The starting design is a 64-residue helical minibinder set against a HAD domain-containing protein from Burkholderiaceae.

Target sequence: MLLFLDFDGVLHPFRERHTRPFCDLPSFEAVIRSAAAASIVVASSQREGRTLAELRAPFTADIAARIVGATPVLPLTSAADLAGSRHREILAYLGTHPAGEWIAVDDDATLYAPGLANLLLCDDGFGPREAARLAGRLAGISE

Starting binder sequence: NEDLIRSLQKFAILQLDKLAEKLKEGKEEALELREKASYAKDPEEFLRLYEEAADFIEEMERRQ

Structure prediction before any mutation:
Amino acid sequence: MLLFLDFDGVLHPFRERHTRPFCDLPSFEAVIRSAAAASIVVASSQREGRTLAELRAPFTADIAARIVGATPVLPLTSAADLAGSRHREILAYLGTHPAGEWIAVDDDATLYAPGLANLLLCDDGFGPREAARLAGRLAGISE
Amino acid sequence: NEDLIRSLQKFAILQLDKLAEKLKEGKEEALELREKASYAKDPEEFLRLYEEAADFIEEMERRQ
């Protein structure tokens, strides 16, 4: 299973990304640690201009080892192209890295097709509600 | 649509973050101007404040 992970608005609230960077990361890592089969692909805008090693750096070593890549950066030619954009980047990654199942963890539904079942939509951070939903998705897996 | 506008504003704010991180001088002021744009009350105010932040960053880059 591949988990496509946004950072800003997920691993910290969007407006707190500089004052409390990765403040919700321990909650996210606790869920991933319980799910041995999940591999992480970075979908965050932070992947632009950073190496995989740099993207891994905030994570603890056992979770960092599960970060296997980042989605391609696809060009945006107009403001309208922002809608669905992260979803297209995920599909491009899957085109060269086939997976049986995948989930996206993100705070911005505009970046995905409407009503996408594969999207776990976070409410500006990763708290107990997000943790329970992700744990249920990963344990119920394939439901 | 208001959801797309909000998403575009987040995208623009994240670009300012990247530019400000590269500054040798004026980074704190650049981030303060970016923060004012982040709290703009409507899209017109957002654009004005965003352009002020971008202009400041461009000026600081020229000094480097």

All structures and binding effects here come from computation, not measurement. Residues belong to the binder unless marked as the target's.

Along helix 1, Ser7 hydrogen-bonds to target Asp108, Leu8 rests on target Ala79 and Leu82, and Phe11 on target Leu76 and Leu82. Lys10, Ile13 and Leu14 gather around target Phe14. Salt bridges join Lys10 to target Asp107, Asp17 to target Arg17, and Lys18 to target Glu48. From helix 2, Arg34 hydrogen-bonds to target His18, while Ser38 and Tyr39 meet target Arg15.

Each step alters the baseline, the best design so far, and is judged against it.

## Step 1: Leu14Met

Q: Is Leu14Met positive, negative or null for predicted affinity?

A: Negative, most likely. Leu14 in helix 1 lies against target Phe14 and Arg17, but with methionine the binder has no reliable placement. Both residues are hydrophobic, so leucine's branched, less flexible shape may be what suits this spot. Leu14 stays.

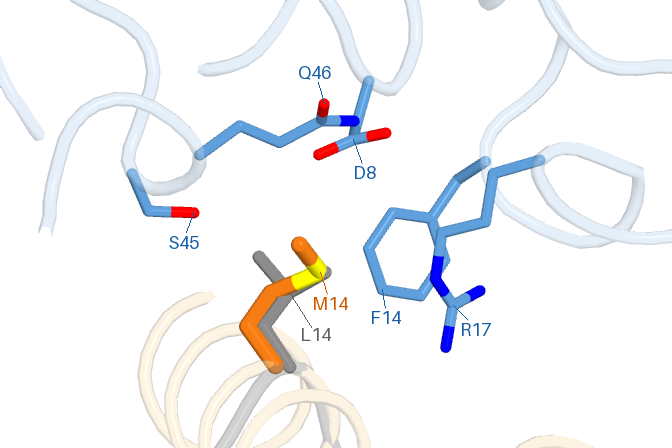
Leu14Met near target Phe14 and Arg17, with the old side chain in gray, the new one in orange and target residues in blue. Only one of the repeated predictions is pictured each time, with dashes for its possible hydrogen bonds; the discussion ignores those that don't recur across predictions.

## Step 2: Glu35Gln

Q: How does Glu35Gln change affinity for the target?

A: It probably raises it greatly. Glu35 in helix 2 has no lasting contact, whereas glutamine hydrogen-bonds to the backbone of target Arg15. An amide can donate a hydrogen bond, which a carboxylate cannot, and that may explain the gain. Nearby, Leu31 now touches target His18, and Asp17 switches from packing against that histidine to hydrogen-bonding with it. Gln35 joins the baseline.

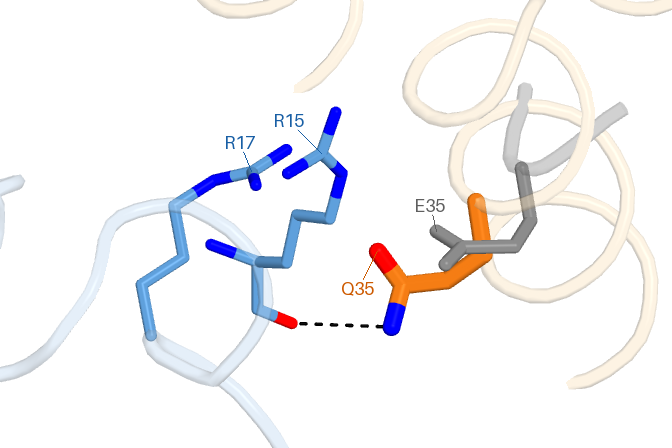
Glu35Gln beside target Arg15 and Arg17.

## Step 3: Ser38Thr

Q: Is binding preserved, improved or reduced following Ser38Thr?

A: Preserved, by prediction. Ser38 in helix 2 both touches target Arg15 and shares a hydrogen bond with it involving backbone. Threonine, which adds a methyl group, keeps only the packing. The lost bond has no evident cost here, but nothing is gained, so Ser38 remains.

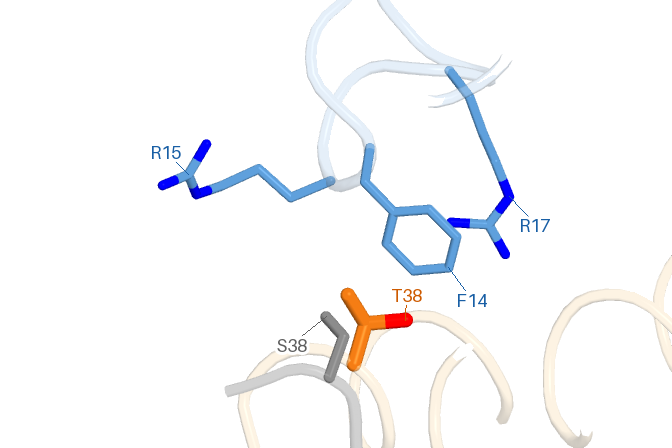
Ser38Thr with target Phe14, Arg15 and Arg17.

## Step 4: Asp17Asn

Q: Is the Asp17Asn variant worse at binding than the baseline?

A: Yes, it is predicted to be far worse. Asp17 in helix 1 forms a salt bridge with target Arg17 and a hydrogen bond with target His18. The variant finds no convincing position on the target. Asparagine is nearly the same size but neutral, which suggests that the negative charge matters. Asp17 is kept.

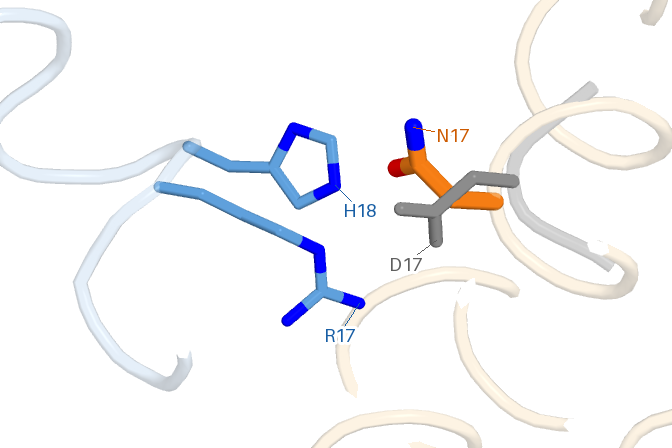
Asp17Asn overlaid on the earlier design's pose, near target Arg17 and His18.

## Step 5: Lys18Leu

Q: Would you rate Lys18Leu as positive, negative or null for affinity?

A: Positive, most likely. Lys18 in helix 1 lies against target Glu48 and pairs with its charge. Leucine gives up the salt bridge but keeps the packing, and Gln15 gains a hydrogen bond to that glutamate. Exposed salt bridges are often worth little, so a helix-favoring nonpolar residue with a polar neighbor may serve better. Leu18 is carried forward.

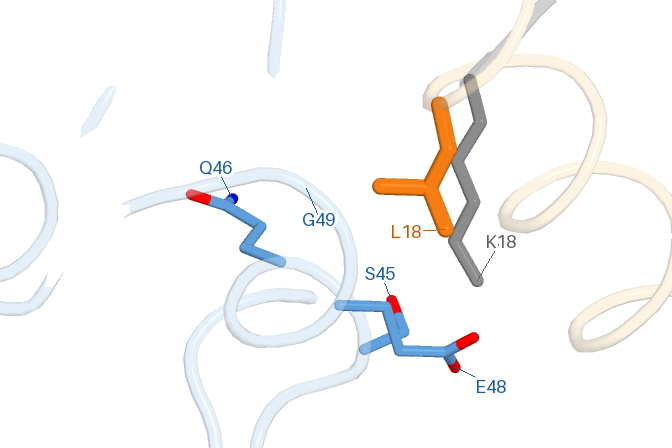
Lys18Leu near target Gln46, Glu48 and Gly49.

## Step 6: Leu47Ala

Q: What does Leu47Ala do to affinity?

A: It probably leaves it unchanged. Position 47 is in helix 3, and neither leucine nor the smaller alanine holds a contact with the target, so the interface has little to lose. The baseline keeps Leu47.

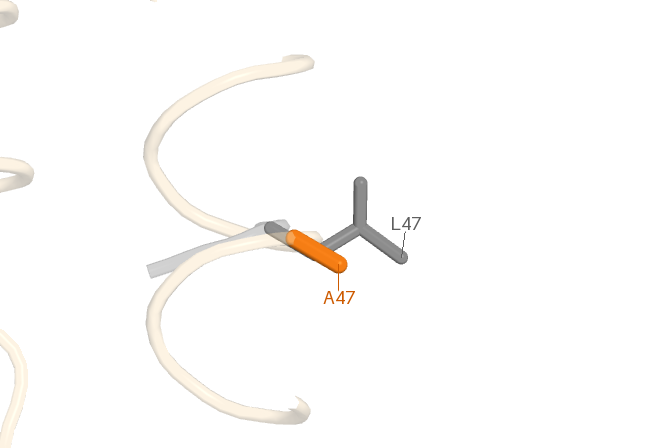
Leu47Ala, with no target residue near enough to draw.

## Step 7: Lys10Tyr

Q: Does Lys10Tyr preserve, improve or reduce binding?

A: It sharply reduces predicted binding. Lys10 in helix 1 lies along target Phe14 and forms a salt bridge with target Asp107. Tyrosine makes no stable contact, and the binder sits differently. A long aliphatic stem with a positive tip seems to fit here in a way that a neutral ring cannot. Lys10 stays.

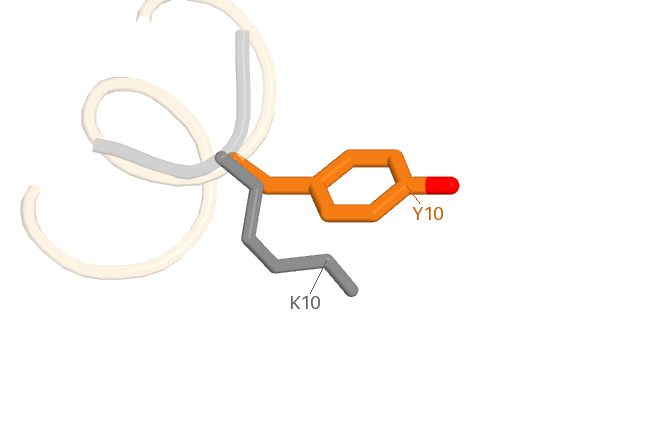
Lys10Tyr, with the old binder overlaid on the new pose and no target residue in drawing range.

## Step 8: Ser38Thr

Q: With Leu18 now in place, does the Ser38Thr variant bind worse than the baseline?

A: Yes, worse, according to the prediction. Serine's hydrogen bond with target Arg15 goes, and threonine has no lasting contact. Gln35 and Tyr39 also let go of that arginine, and Leu31 leaves target His18, although Tyr50 gains a contact with target Ala79. The extra methyl may unsettle helix 2 in this background. Serine is retained.

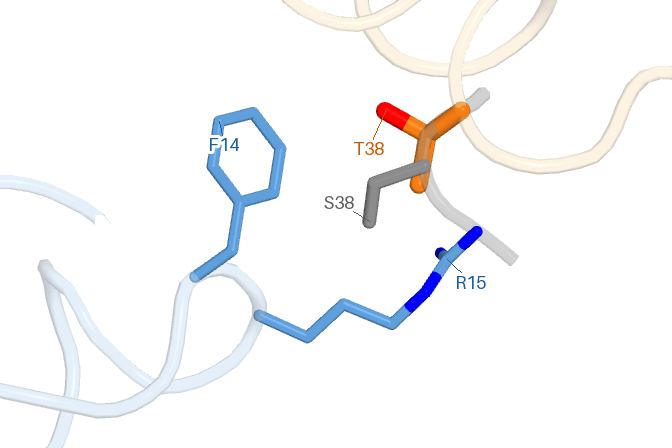
Ser38Thr near target Phe14 and Arg15.

## Step 9: Leu8Trp, Lys10Ala and Ser38Ala

Q: Taken together, are Leu8Trp, Lys10Ala and Ser38Ala positive, negative or null for affinity?

A: Strongly negative, most likely. In the baseline, Leu8 rests on target Ala79 and Leu82, Lys10 engages target Phe14 and Asp107, and Ser38 bonds to target Arg15. The variant has no dependable pose. Tryptophan's bulk, the missing charge or the missing hydroxyl could each contribute, and this step cannot separate them. None is adopted.

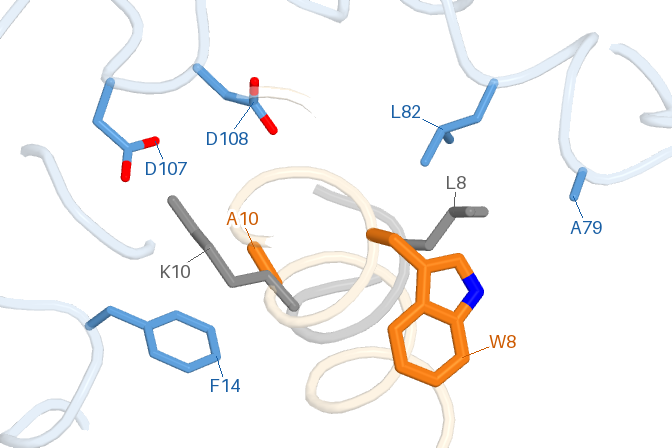
Leu8Trp and Lys10Ala overlaid on the earlier design's pose, with target Phe14, Ala79, Leu82 and Asp107.

## Step 10: Leu8Ile, Leu14Phe and Leu31Phe

Q: How do Leu8Ile, Leu14Phe and Leu31Phe change affinity?

A: They probably lower it. Ile8 still meets target Ala79 and Leu82, and Phe31 still meets target His18. At position 14, however, the new ring touches target Ser45 in place of leucine's partners, target Asp8 and Phe14.

Gln15 also loses its bond to target Glu48. New contacts appear, including a salt bridge from Glu21 to target Arg17, but apparently do not compensate. A poor fit at position 14 would agree with step 1, though no substitution is isolated here. The baseline stands.

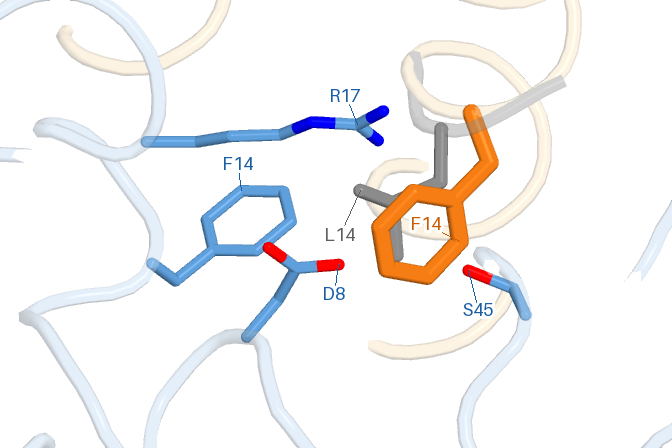
Leu14Phe among target Asp8, Phe14, Arg17 and Ser45.

## Step 11: Phe11Tyr, Leu31Ile and Tyr39Phe

Q: Is binding preserved, improved or reduced following Phe11Tyr, Leu31Ile and Tyr39Phe?

A: Improved, in the prediction. Each position keeps its partners: Tyr11 lies on target Leu76 and Leu82, Ile31 on target His18, and Phe39 on target Arg15. Asp17 loses its hydrogen bond to target His18. These contacts do not explain the gain. Subtly better packing is possible, but no single substitution can be credited. All three enter the baseline.

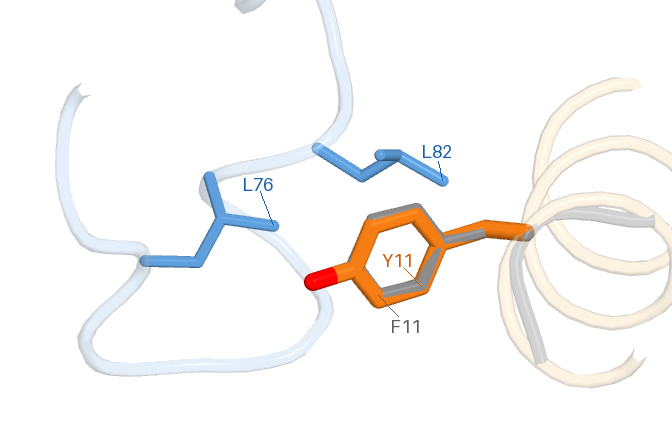
Phe11Tyr beside target Leu76 and Leu82.

## Step 12: Ser38Thr

Q: Does Ser38Thr give a worse binder than this updated baseline?

A: Yes, it is expected to be worse. Threonine leans on target Phe14 and Arg15 but lacks serine's hydrogen bond. Leu18 picks up target Gln46, while Leu14 loses target Arg17. Threonine has forfeited that bond in each background, with a neutral or harmful result, so the smaller serine seems the safer fit. It stays.

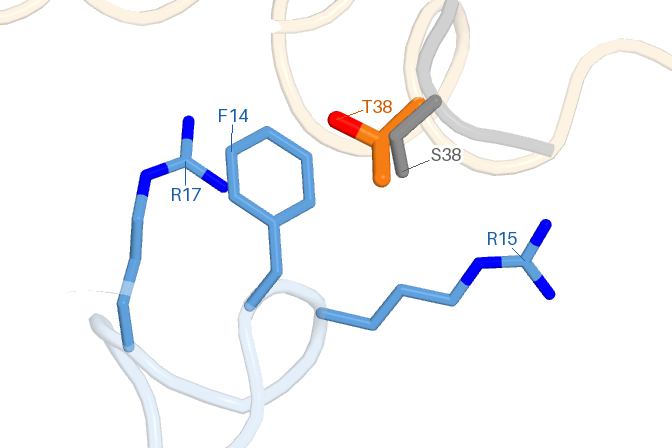
Ser38Thr alongside target Phe14, Arg15 and Arg17.

## Step 13: Asp42Ser

Q: Does Asp42Ser count as positive, negative or null for affinity?

A: Most likely strongly negative. Neither residue at this loop position keeps contact with the target. Yet Leu14 loses target Arg17, Ile31 loses target His18, and Gln35 loses its bond to target Arg15. Contacts gained by Asp17 with target His18 and by Tyr50 with target Ala79 do not seem to offset this. The effect looks indirect: aspartate may shape the loop that positions helix 2. Asp42 is kept.

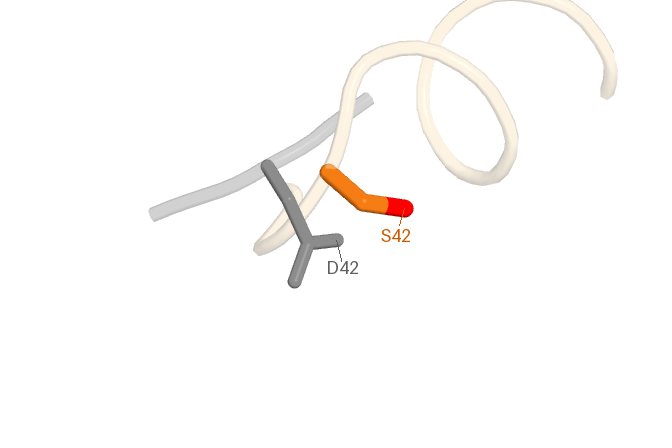
Asp42Ser, with no target residue close enough to show.

## Step 14: Glu51Lys

Q: What happens to affinity with Glu51Lys?

A: It probably stays about the same. The substitution reverses a charge in helix 3, but neither side chain engages the target, which presumably explains the tolerance. Glu51 remains.

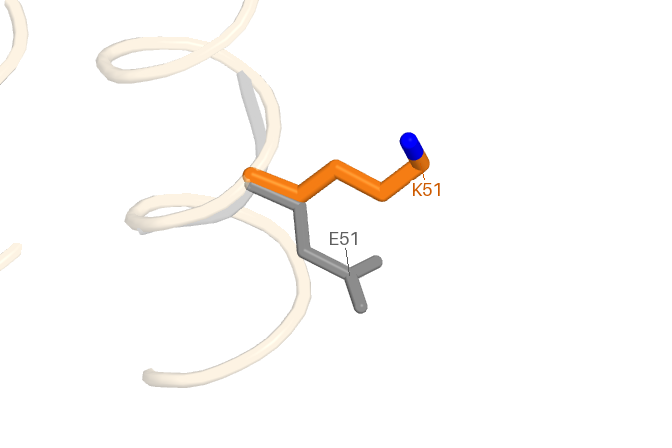
Glu51Lys, with no target residue within drawing distance.

## Step 15: Lys10His, Gln35Lys and Phe39Gln

Q: Do Lys10His, Gln35Lys and Phe39Gln preserve, improve or reduce binding?

A: Predicted binding is greatly reduced. Lys10's hold on target Phe14 and Asp107 disappears, as do the contacts of Gln35 and Phe39 with target Arg15. The binder shifts to another pose, where none of the new residues has a regular partner. Histidine is short and mostly neutral, Lys35 could repel the target's arginines, and Gln39 lacks a ring, but the blame cannot be apportioned. All are discarded.

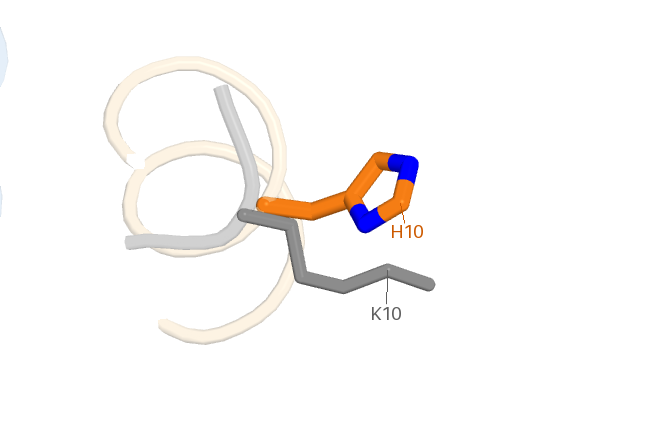
Lys10His, with the old binder overlaid on the new pose and no target residue near enough to draw.

## Step 16: Glu25Gly

Q: Is the Glu25Gly variant a weaker binder than the baseline?

A: Yes, much weaker by prediction. Position 25 lies in a loop and has no persistent target contact with either residue. Even so, Ile31 parts from target His18, Gln35 loses its bond to target Arg15, and Leu14 trades target Arg17 for Ser45, while Asp17 regains its bond to target His18. Glycine's flexibility may loosen the alignment of helices 1 and 2. Glu25 stays.

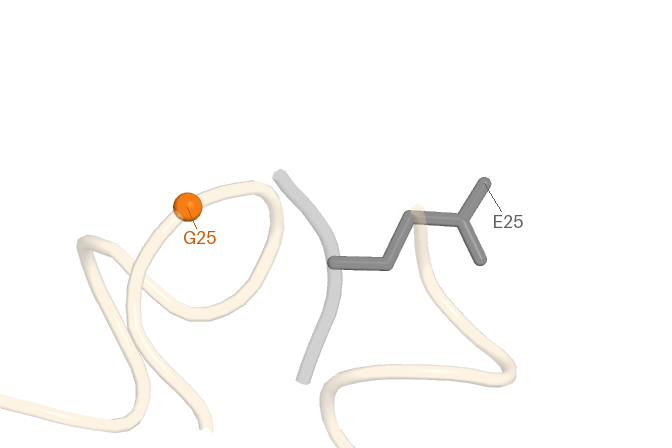
Glu25Gly, with the old binder overlaid on the new pose and no target residue in range.

## Step 17: Gln35Asp

Q: How would you rate Gln35Asp for affinity: positive, negative or null?

A: Strongly negative, most likely. Glutamine's hydrogen bond to the backbone of target Arg15 is lost, and aspartate only grazes target His18. It is shorter and, like the original glutamate, has no side-chain donor. This position appears to want a long, neutral amide despite the arginines nearby. Gln35 is retained.

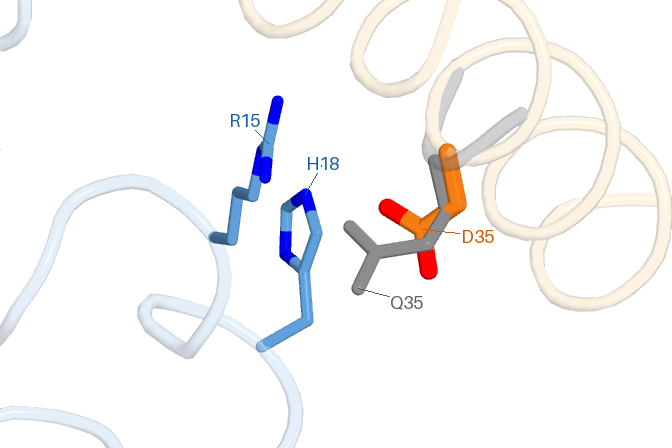
Gln35Asp near target Arg15 and His18.

## Step 18: Ser7Leu

Q: How does Ser7Leu change affinity for the target?

A: It probably lowers it greatly. Ser7 in helix 1 hydrogen-bonds to target Asp108 and sits against target Thr110. With leucine, no trustworthy pose emerges. Removing the hydroxyl and pushing a larger nonpolar group toward a carboxylate is a plausible cause. Ser7 stays.

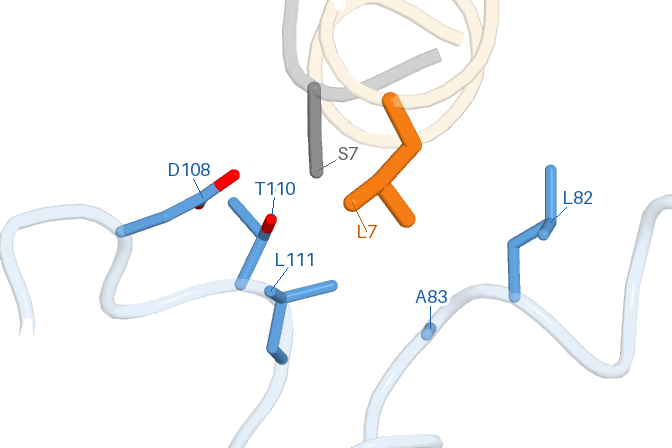
Ser7Leu near target Leu82, Asp108, Thr110 and Leu111.

## The resulting design

The best design overall is the baseline from step 11, carrying Phe11Tyr, Lys18Leu, Leu31Ile, Glu35Gln and Tyr39Phe. It is predicted to bind far better than the start, with a confidently modelled interface.

Final binder sequence: NEDLIRSLQKYAILQLDLLAEKLKEGKEEAIELRQKASFAKDPEEFLRLYEEAADFIEEMERRQ

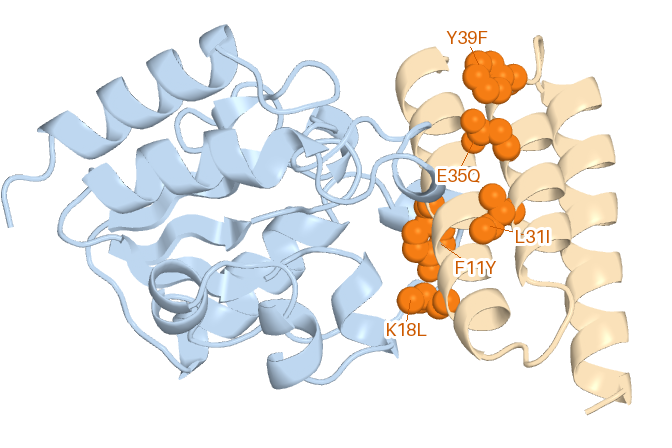
The whole final complex, with the target in pale blue, the binder in pale orange and the side chains that differ from the start as orange spheres.

## What this target wants

On helix 1, the predictions favor a small hydroxyl at position 7 for target Asp108, lysine at 10 for target Phe14 and Asp107, leucine at 14 against target Phe14, and a negative charge at 17 for target Arg17. Leu8 and an aromatic residue at 11 cover the nonpolar patch around target Leu82. At target Glu48, they prefer Leu18 packing and Gln15 hydrogen bonding to a lysine salt bridge.

On helix 2, they favor glutamine at 35, serine at 38 and an aromatic ring at 39, all meeting target Arg15, with a nonpolar residue at 31 against target His18. The support for Tyr11, Ile31 and Phe39 is as a group.

The predictions argue against bulky replacements at 7 and 10, methionine at 14, a neutralized 17, acids at 35 and threonine at 38. They also favor leaving loop residues Glu25 and Asp42 alone, even though neither holds the target directly, while helix 3 tolerates the substitutions tried at 47 and 51.